# Designing a minibinder for a Kratiovirus minor tail protein

The target is the Kratiovirus minor tail protein, or possibly one domain of it: MSHEFVMVGRLTLDAAREVVVGVLPKTGDVQTYINGAGGMLTTQKQLTPITPAKANEWAGLLQRAATAAEAISKAHEQYQAAIAAVVGIAQ

The starting binder has 64 residues: NSDRELTAEEIYELAKDPANVPYLVPYIIRRYRPGGLSDETARRLERAGSAWYEAFVALLALSQ

Computed backbone of the complex, before any changes:
């Protein structure tokens, strides 16, 4: 199993596509992508309008991902510093 | 189960993945204690590793 991306949640946008929100566990970055249709980075596709309730669901997914990501980012930074203190000094 | 000690570069590479924490941290402490690794520095490494690993595991639980 890959440790590159951990999904926090998903939200249906239309019949064929969903937004996936997750965290990159190695850095603590939040990443969002559209599953199914693809192509959002180079060819923006016009999405079906969403209700305020669905927009709030999306915002909630982002907030949960950001909270998890902050803990990872902080711990990762401290871990790298601690390793450098041990390995760099002993050399 | 390597018969040789890891280089600094190999340690840094393994340290990029939180899944390696449970065996990389004990390895580093065991490896560097004879060279004078202080208890304070070892404890700092253990705490940071545990925090990162626990945050990683908690994140995996959210993917359910």
């Amino acid at each position: 199993m890959s440790h590159e991306f951990v999904m926090v949640g998903r939200l249906t946008l239309d019949a064929a596509r969903e937004v996936v929100v997750g965290v990159l566990p190695k850095t603590g970055d939040v990443q969002t992508y559209i599953n199914g249709a693809g192509g959002m980075l180079t060819t923006q596709k016009q999405l079906t309008p969403i209700t305020p309730a669905k927009a709030n669901e999306w915002a909630g997914l982002l907030q949960r991902a950001a909270t998890a990501a902050e803990a990872i980012s902080k711990a990762h930074e401290q871990y790298q510093a601690a390793i450098a203190a041990v390995v760099g000094i002993a050399q | 189960n390597s018969d040789r000690e890891l280089t600094a570069e190999e340690i840094y590479e393994l340290a990029k993945d939180p899944a390696n924490v449970p065996y990389l941290v004990p390895y580093i402490i065991r490896r560097y204690r004879p060279g004078g690794l202080s208890d304070e520095t070892a404890r700092r490494l253990e705490r940071a590793g545990s925090a990162w690993y626990e945050a990683f595991v908690a994140l995996l639980a959210l993917s359910q």

All structures and effects described here are model predictions, and none has been tested experimentally.

1. What does F56Y do? In the binder's third helix, F56 packs against target H3 and P25. Prediction: Affinity is expected to increase, and this mutant becomes the template, the design to build on. Y56 keeps P25, reaches S2 and hydrogen-bonds to H3, including its backbone. The added hydroxyl probably helps secure the target's N-terminal loop.

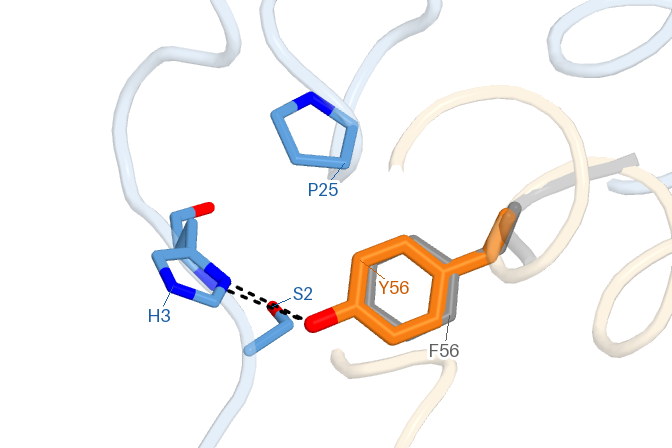
F56Y beside target S2, H3 and P25, with the old side chain gray, the new one orange and target residues blue. In every panel, a dashed line is a polar contact in that particular model; the text counts only contacts that most of the models share.

2. How does P18N/L60W fare? P18, in binder helix 2, touches target S2, while L60 in helix 3 touches H3 and V6. Prediction: This is a poorer predicted binder, so the template stays. W60 finds no new partners, and N18 only grazes target M1. Binder D17 loses a hydrogen bond to S2, perhaps because proline was bracing the adjacent loop.

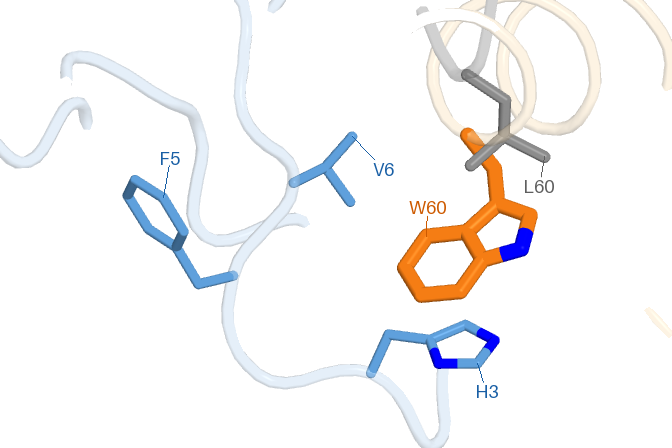
L60W with target H3, F5 and V6.

3. What about A48G/Y56M? Both sit in binder helix 3, where A48 rests on target Q78 and Y79 and Y56 bonds to H3. Prediction: The pair is predicted to destabilize the complex severely. M56 touches H3 and P25 without hydrogen bonding, and G48 makes little contact. Glycine may also loosen the helix, so either substitution could be responsible.

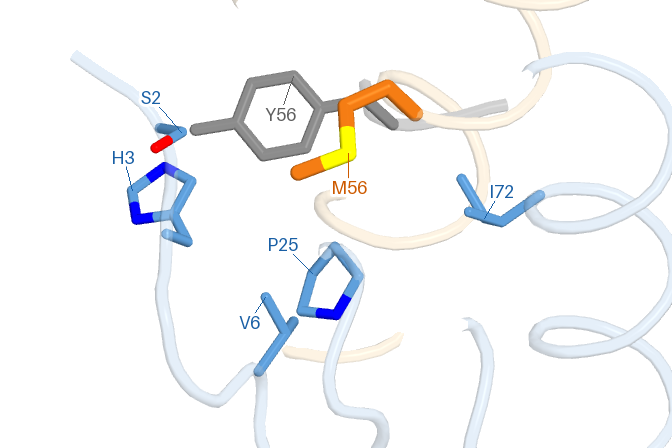
Y56M with target S2, H3, V6, P25 and I72.

4. What follows from D17I/I28V? Binder loop residue D17 hydrogen-bonds to target S2 and touches M1 and K26; I28 in helix 2 covers I83 and V86. Prediction: Predicted affinity falls sharply. I17 merely brushes K26, and the shorter V28 loses I83. Both polar anchoring and hydrophobic packing appear to suffer.

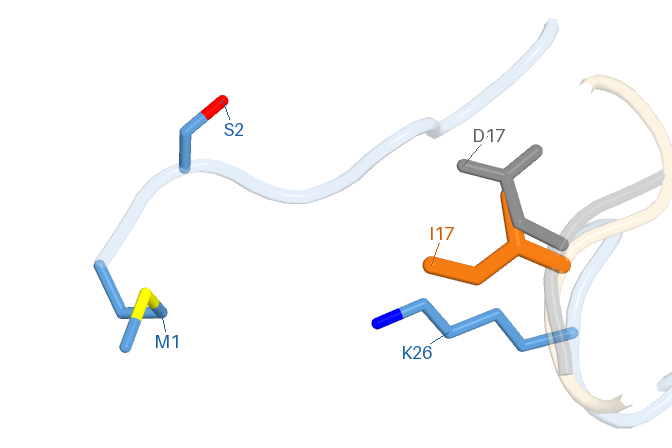
D17I with target M1, S2 and K26.

5. What happens with L45V/W52Y? In binder helix 3, L45 contacts target Y79, A82 and I83, and W52 contacts I72, A75, H76 and Y79. Prediction: The pair is expected to enhance affinity and becomes the new template. V45 keeps only A82, while Y52 gives up I72 but hydrogen-bonds to the P25 backbone. That bond is a plausible source of the gain, though neither substitution is tried alone.

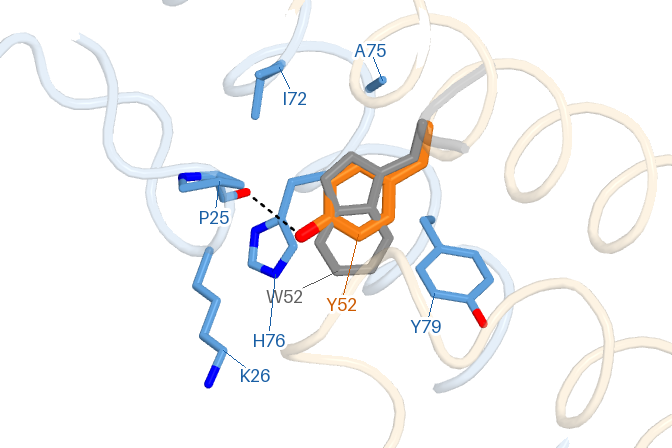
W52Y with target P25, K26, I72, A75, H76 and Y79.

6. How does D17S/L59F compare? Binder D17 now forms a salt bridge with target K26 as well as bonding to S2. L59, in helix 3, nestles among target V6, V23, P25 and I72. Prediction: This mutant is a much poorer predicted binder. S17 loses the bridge and the bonds, and F59 trades P25 for A68. Lost charge pairing, an ill-fitting ring or both could explain it.

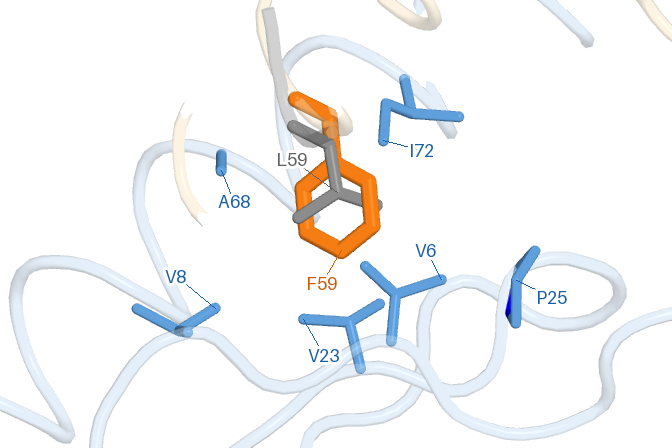
L59F with target V6, V8, V23, P25, A68 and I72.

7. What does L59K do by itself? The binder's leucine occupies the hydrophobic patch of target V6, V23, P25 and I72. Prediction: Predicted affinity drops steeply. K59 reaches A68 but loses V23 and P25. This patch probably favors leucine's compact, branched shape and offers little to a charged tip.

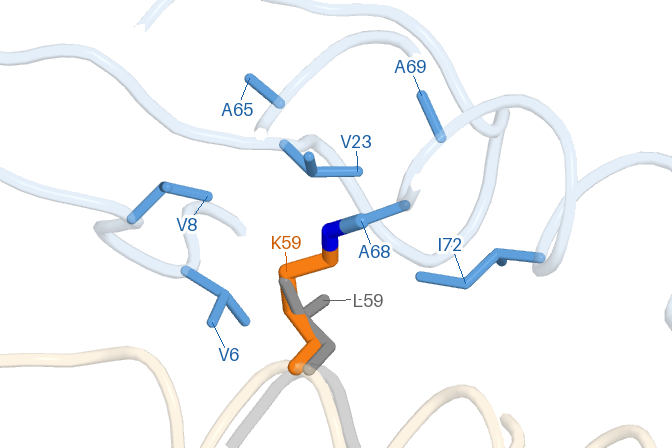
L59K with target V6, V8, V23, A65, A68, A69 and I72.

8. Does A15S/L37I matter? A15, in binder helix 1, touches target Y79 and forms a backbone hydrogen bond with Q80; loop residue L37 touches V86. Prediction: Expected affinity is about the same, and the template is retained. S15 also bonds to Q80 and adds I83, while I37 barely reaches V86. Small gains and losses may cancel.

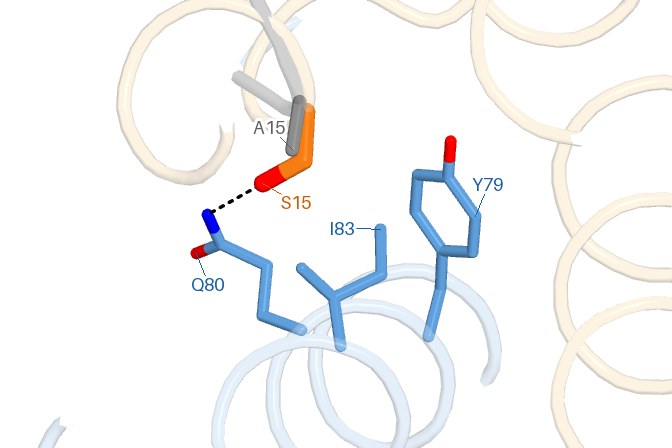
A15S with target Y79, Q80 and I83.

9. What comes of D17E/L59M? Binder D17 engages target M1, S2 and K26, and L59 sits against V6, V23, P25 and I72. Prediction: The pair is expected to reduce affinity greatly. E17 bonds to the M1 backbone but loses the S2 hydrogen bonds and K26 bridge, and M59 swaps P25 for A68. Charge and hydrophobicity are preserved, suggesting that geometry matters at one or both sites.

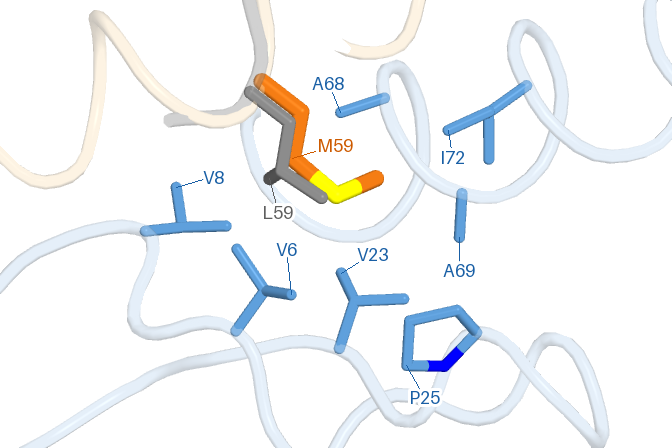
L59M with target V6, V8, V23, P25, A68, A69 and I72.

10. And G49D/L62F? In binder helix 3, G49 lightly touches target Y79, and L62 skims V8, R64 and A68. Prediction: Predicted affinity decreases drastically. The mutant cannot be placed reliably on the target, so contacts offer no explanation. Crowding an aspartate against Y79 is one possibility.

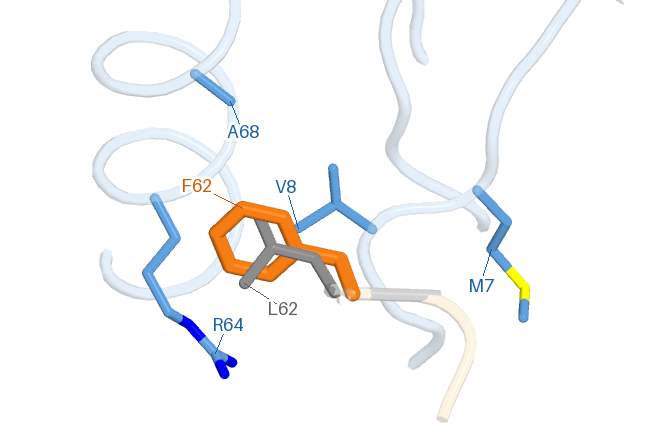
L62F with target M7, V8, R64 and A68.

11. What is the effect of P18E? At the start of binder helix 2, P18 lies against target S2 and P25. Prediction: The substitution is predicted to destabilize the complex. E18 gains a hydrogen bond to S2, but its P25 contact goes, as does binder Y52's bond to P25. Proline's rigid ring may help organize this corner.

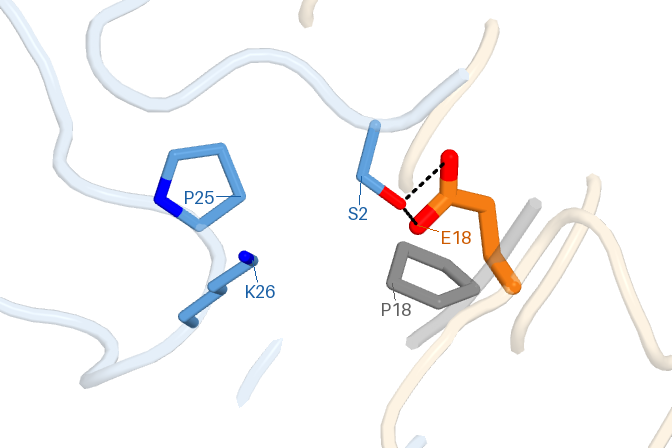
P18E with target S2, P25 and K26.

12. Where does I11V/L24Q lead? I11 in binder helix 1 meets target V87, and L24 in helix 2 grazes Y79 and I83. Prediction: A poorer predicted binder results. V11 keeps V87, but Q24 has no lasting target contact, and binder I28 loses I83. A smaller or more polar side chain may unsettle the packing between helices.

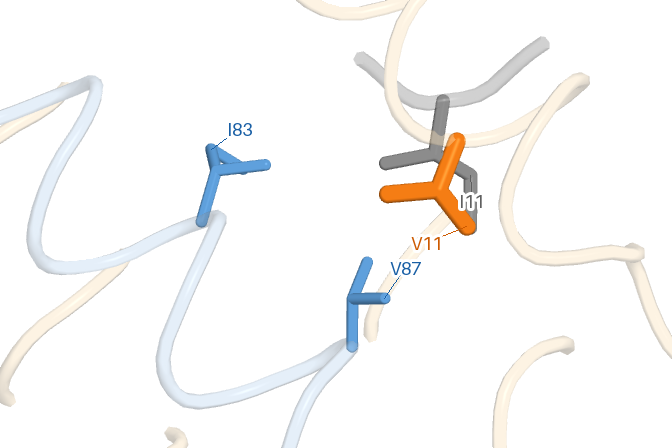
I11V with target I83 and V87.

13. What does Y56K change? Binder Y56 packs on target S2 and P25 and bonds to the H3 backbone. Prediction: The complex is predicted to be strongly destabilized. K56 scarcely touches H3 and I72, and binder D17 loses its bonds to S2. A flexible lysine apparently cannot support the target's N-terminus as tyrosine does.

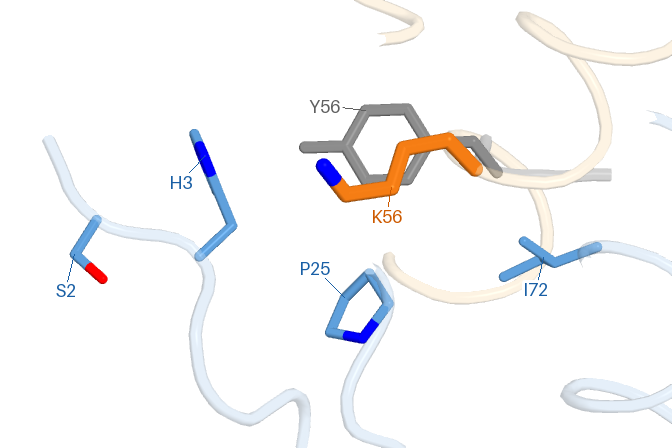
Y56K with target S2, H3, P25 and I72.

14. How about Y12I? In binder helix 1, Y12 spans target I83, A84 and V87. Prediction: Predicted affinity hardly moves, and the template stands. I12 retains only V87, but binder A8 and A15 pick up V87 and I83 respectively, which may compensate for the missing ring.

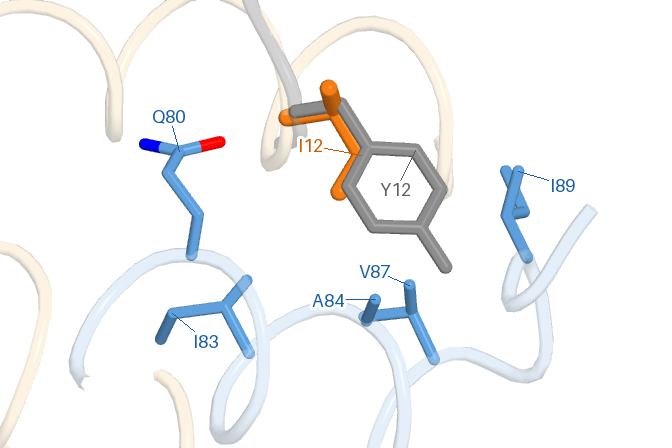
Y12I with target Q80, I83, A84, V87 and I89.

15. Does L37V make a difference? L37 reaches from a binder loop to target V86. Prediction: Affinity is expected to stay much the same, so the template keeps leucine. V37 still meets V86, and binder V45 joins it. This site seems to accept aliphatic side chains of several shapes.

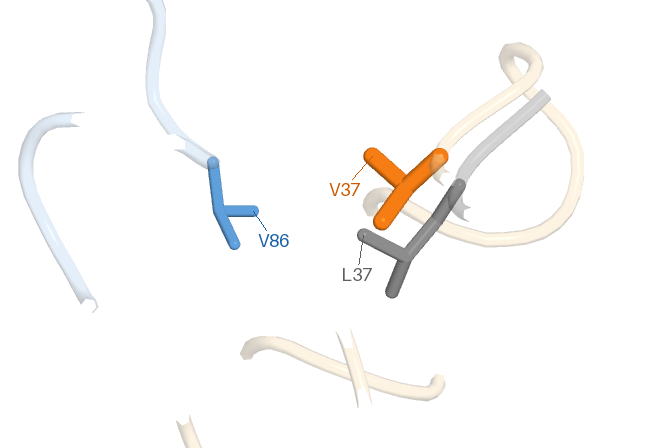
L37V with target V86.

16. What results from Y56N/L62P? Binder Y56 holds target S2, H3 and P25, while L62, near the end of the same helix, skims V8, R64 and A68. Prediction: This is a far poorer predicted binder. N56 packs only on I72, and P62 makes no steady contact. Asparagine is probably too short to replace tyrosine, and proline may fray the helix.

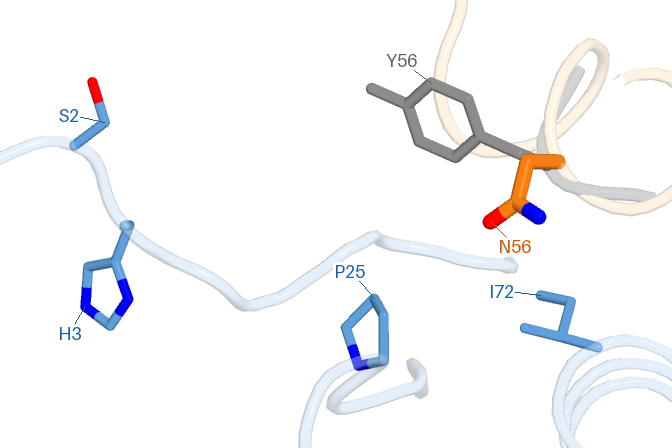
Y56N with target S2, H3, P25 and I72.

17. How does I28L/Y56L perform? Binder I28 covers target I83 and V86, and Y56 contacts S2, H3 and P25. Prediction: Predicted affinity decreases. L28 keeps both partners, and L56 packs on H3 and P25 without a hydrogen bond. Binder D17's bonds to S2 also vanish, pointing tentatively to the missing tyrosine.

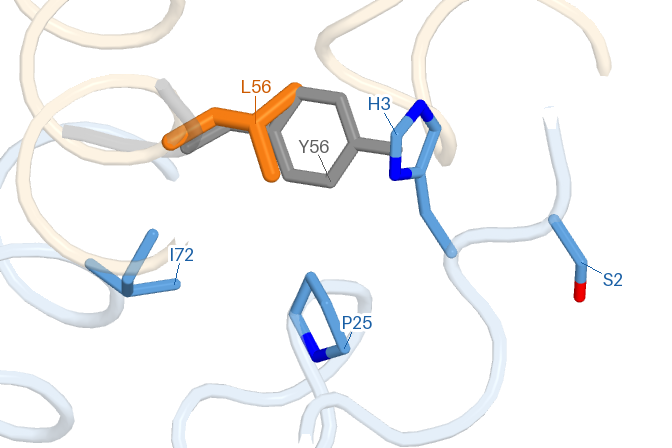
Y56L with target S2, H3, P25 and I72.

18. What does V45G do? V45, in binder helix 3, rests on target A82. Prediction: The substitution is expected to reduce affinity. G45 hardly touches A82, and binder R44 loses it too. Glycine likely removes useful packing and makes the helix more flexible.

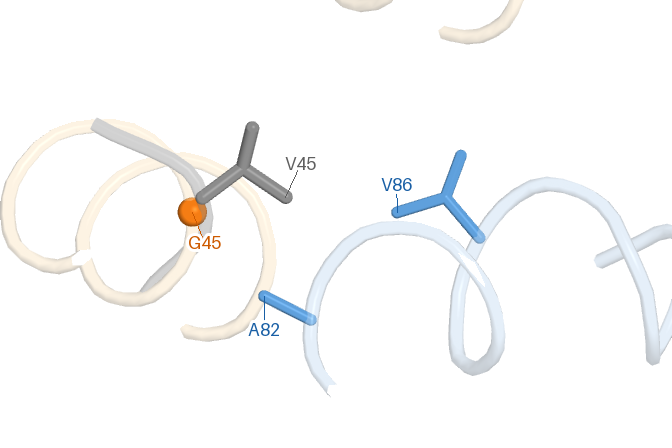
V45G with target A82 and V86.

The best design is mutant 5, which carries L45V/W52Y/F56Y. It is a far better predicted binder than the starting design, with a confidently modelled interface: NSDRELTAEEIYELAKDPANVPYLVPYIIRRYRPGGLSDETARRVERAGSAYYEAYVALLALSQ

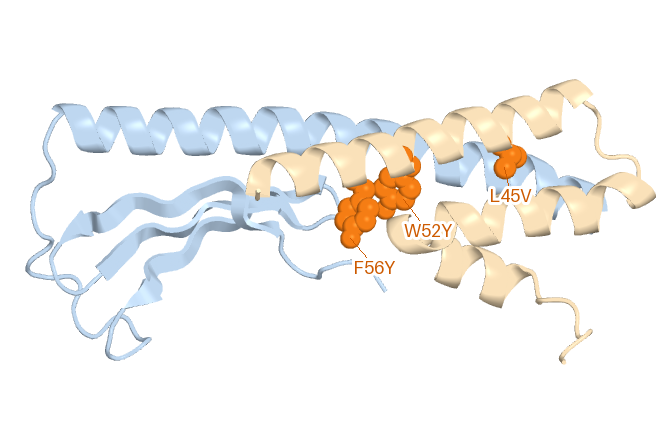
The final complex, with the target pale blue, the binder pale orange and side chains that differ from the start as orange spheres.

The predictions favor a binder that combines hydrophobic packing with precise polar contacts to the target's loops. Binder Y56 has the clearest support, laying a ring on target P25 while bonding to the H3 backbone. Y52 similarly packs on target A75, H76 and Y79 and bonds to the P25 backbone. Nearby, the models favor proline at binder position 18, leucine at 59 for the V6, V23, P25 and I72 patch, and aspartate at 17 for S2 and K26, although D17 is only ever changed alongside another residue.

Along the target's helix from Y79 to V87, the predictions favor nonpolar cover from binder I11, I28 and V45, with some freedom at positions 12, 15 and 37. They argue against lysine at binder position 56 or 59, glutamate at 18 and glycine at 45. Paired substitutions also suggest caution with glycine at 48, a polar residue at 24 and changes at 49 or 62.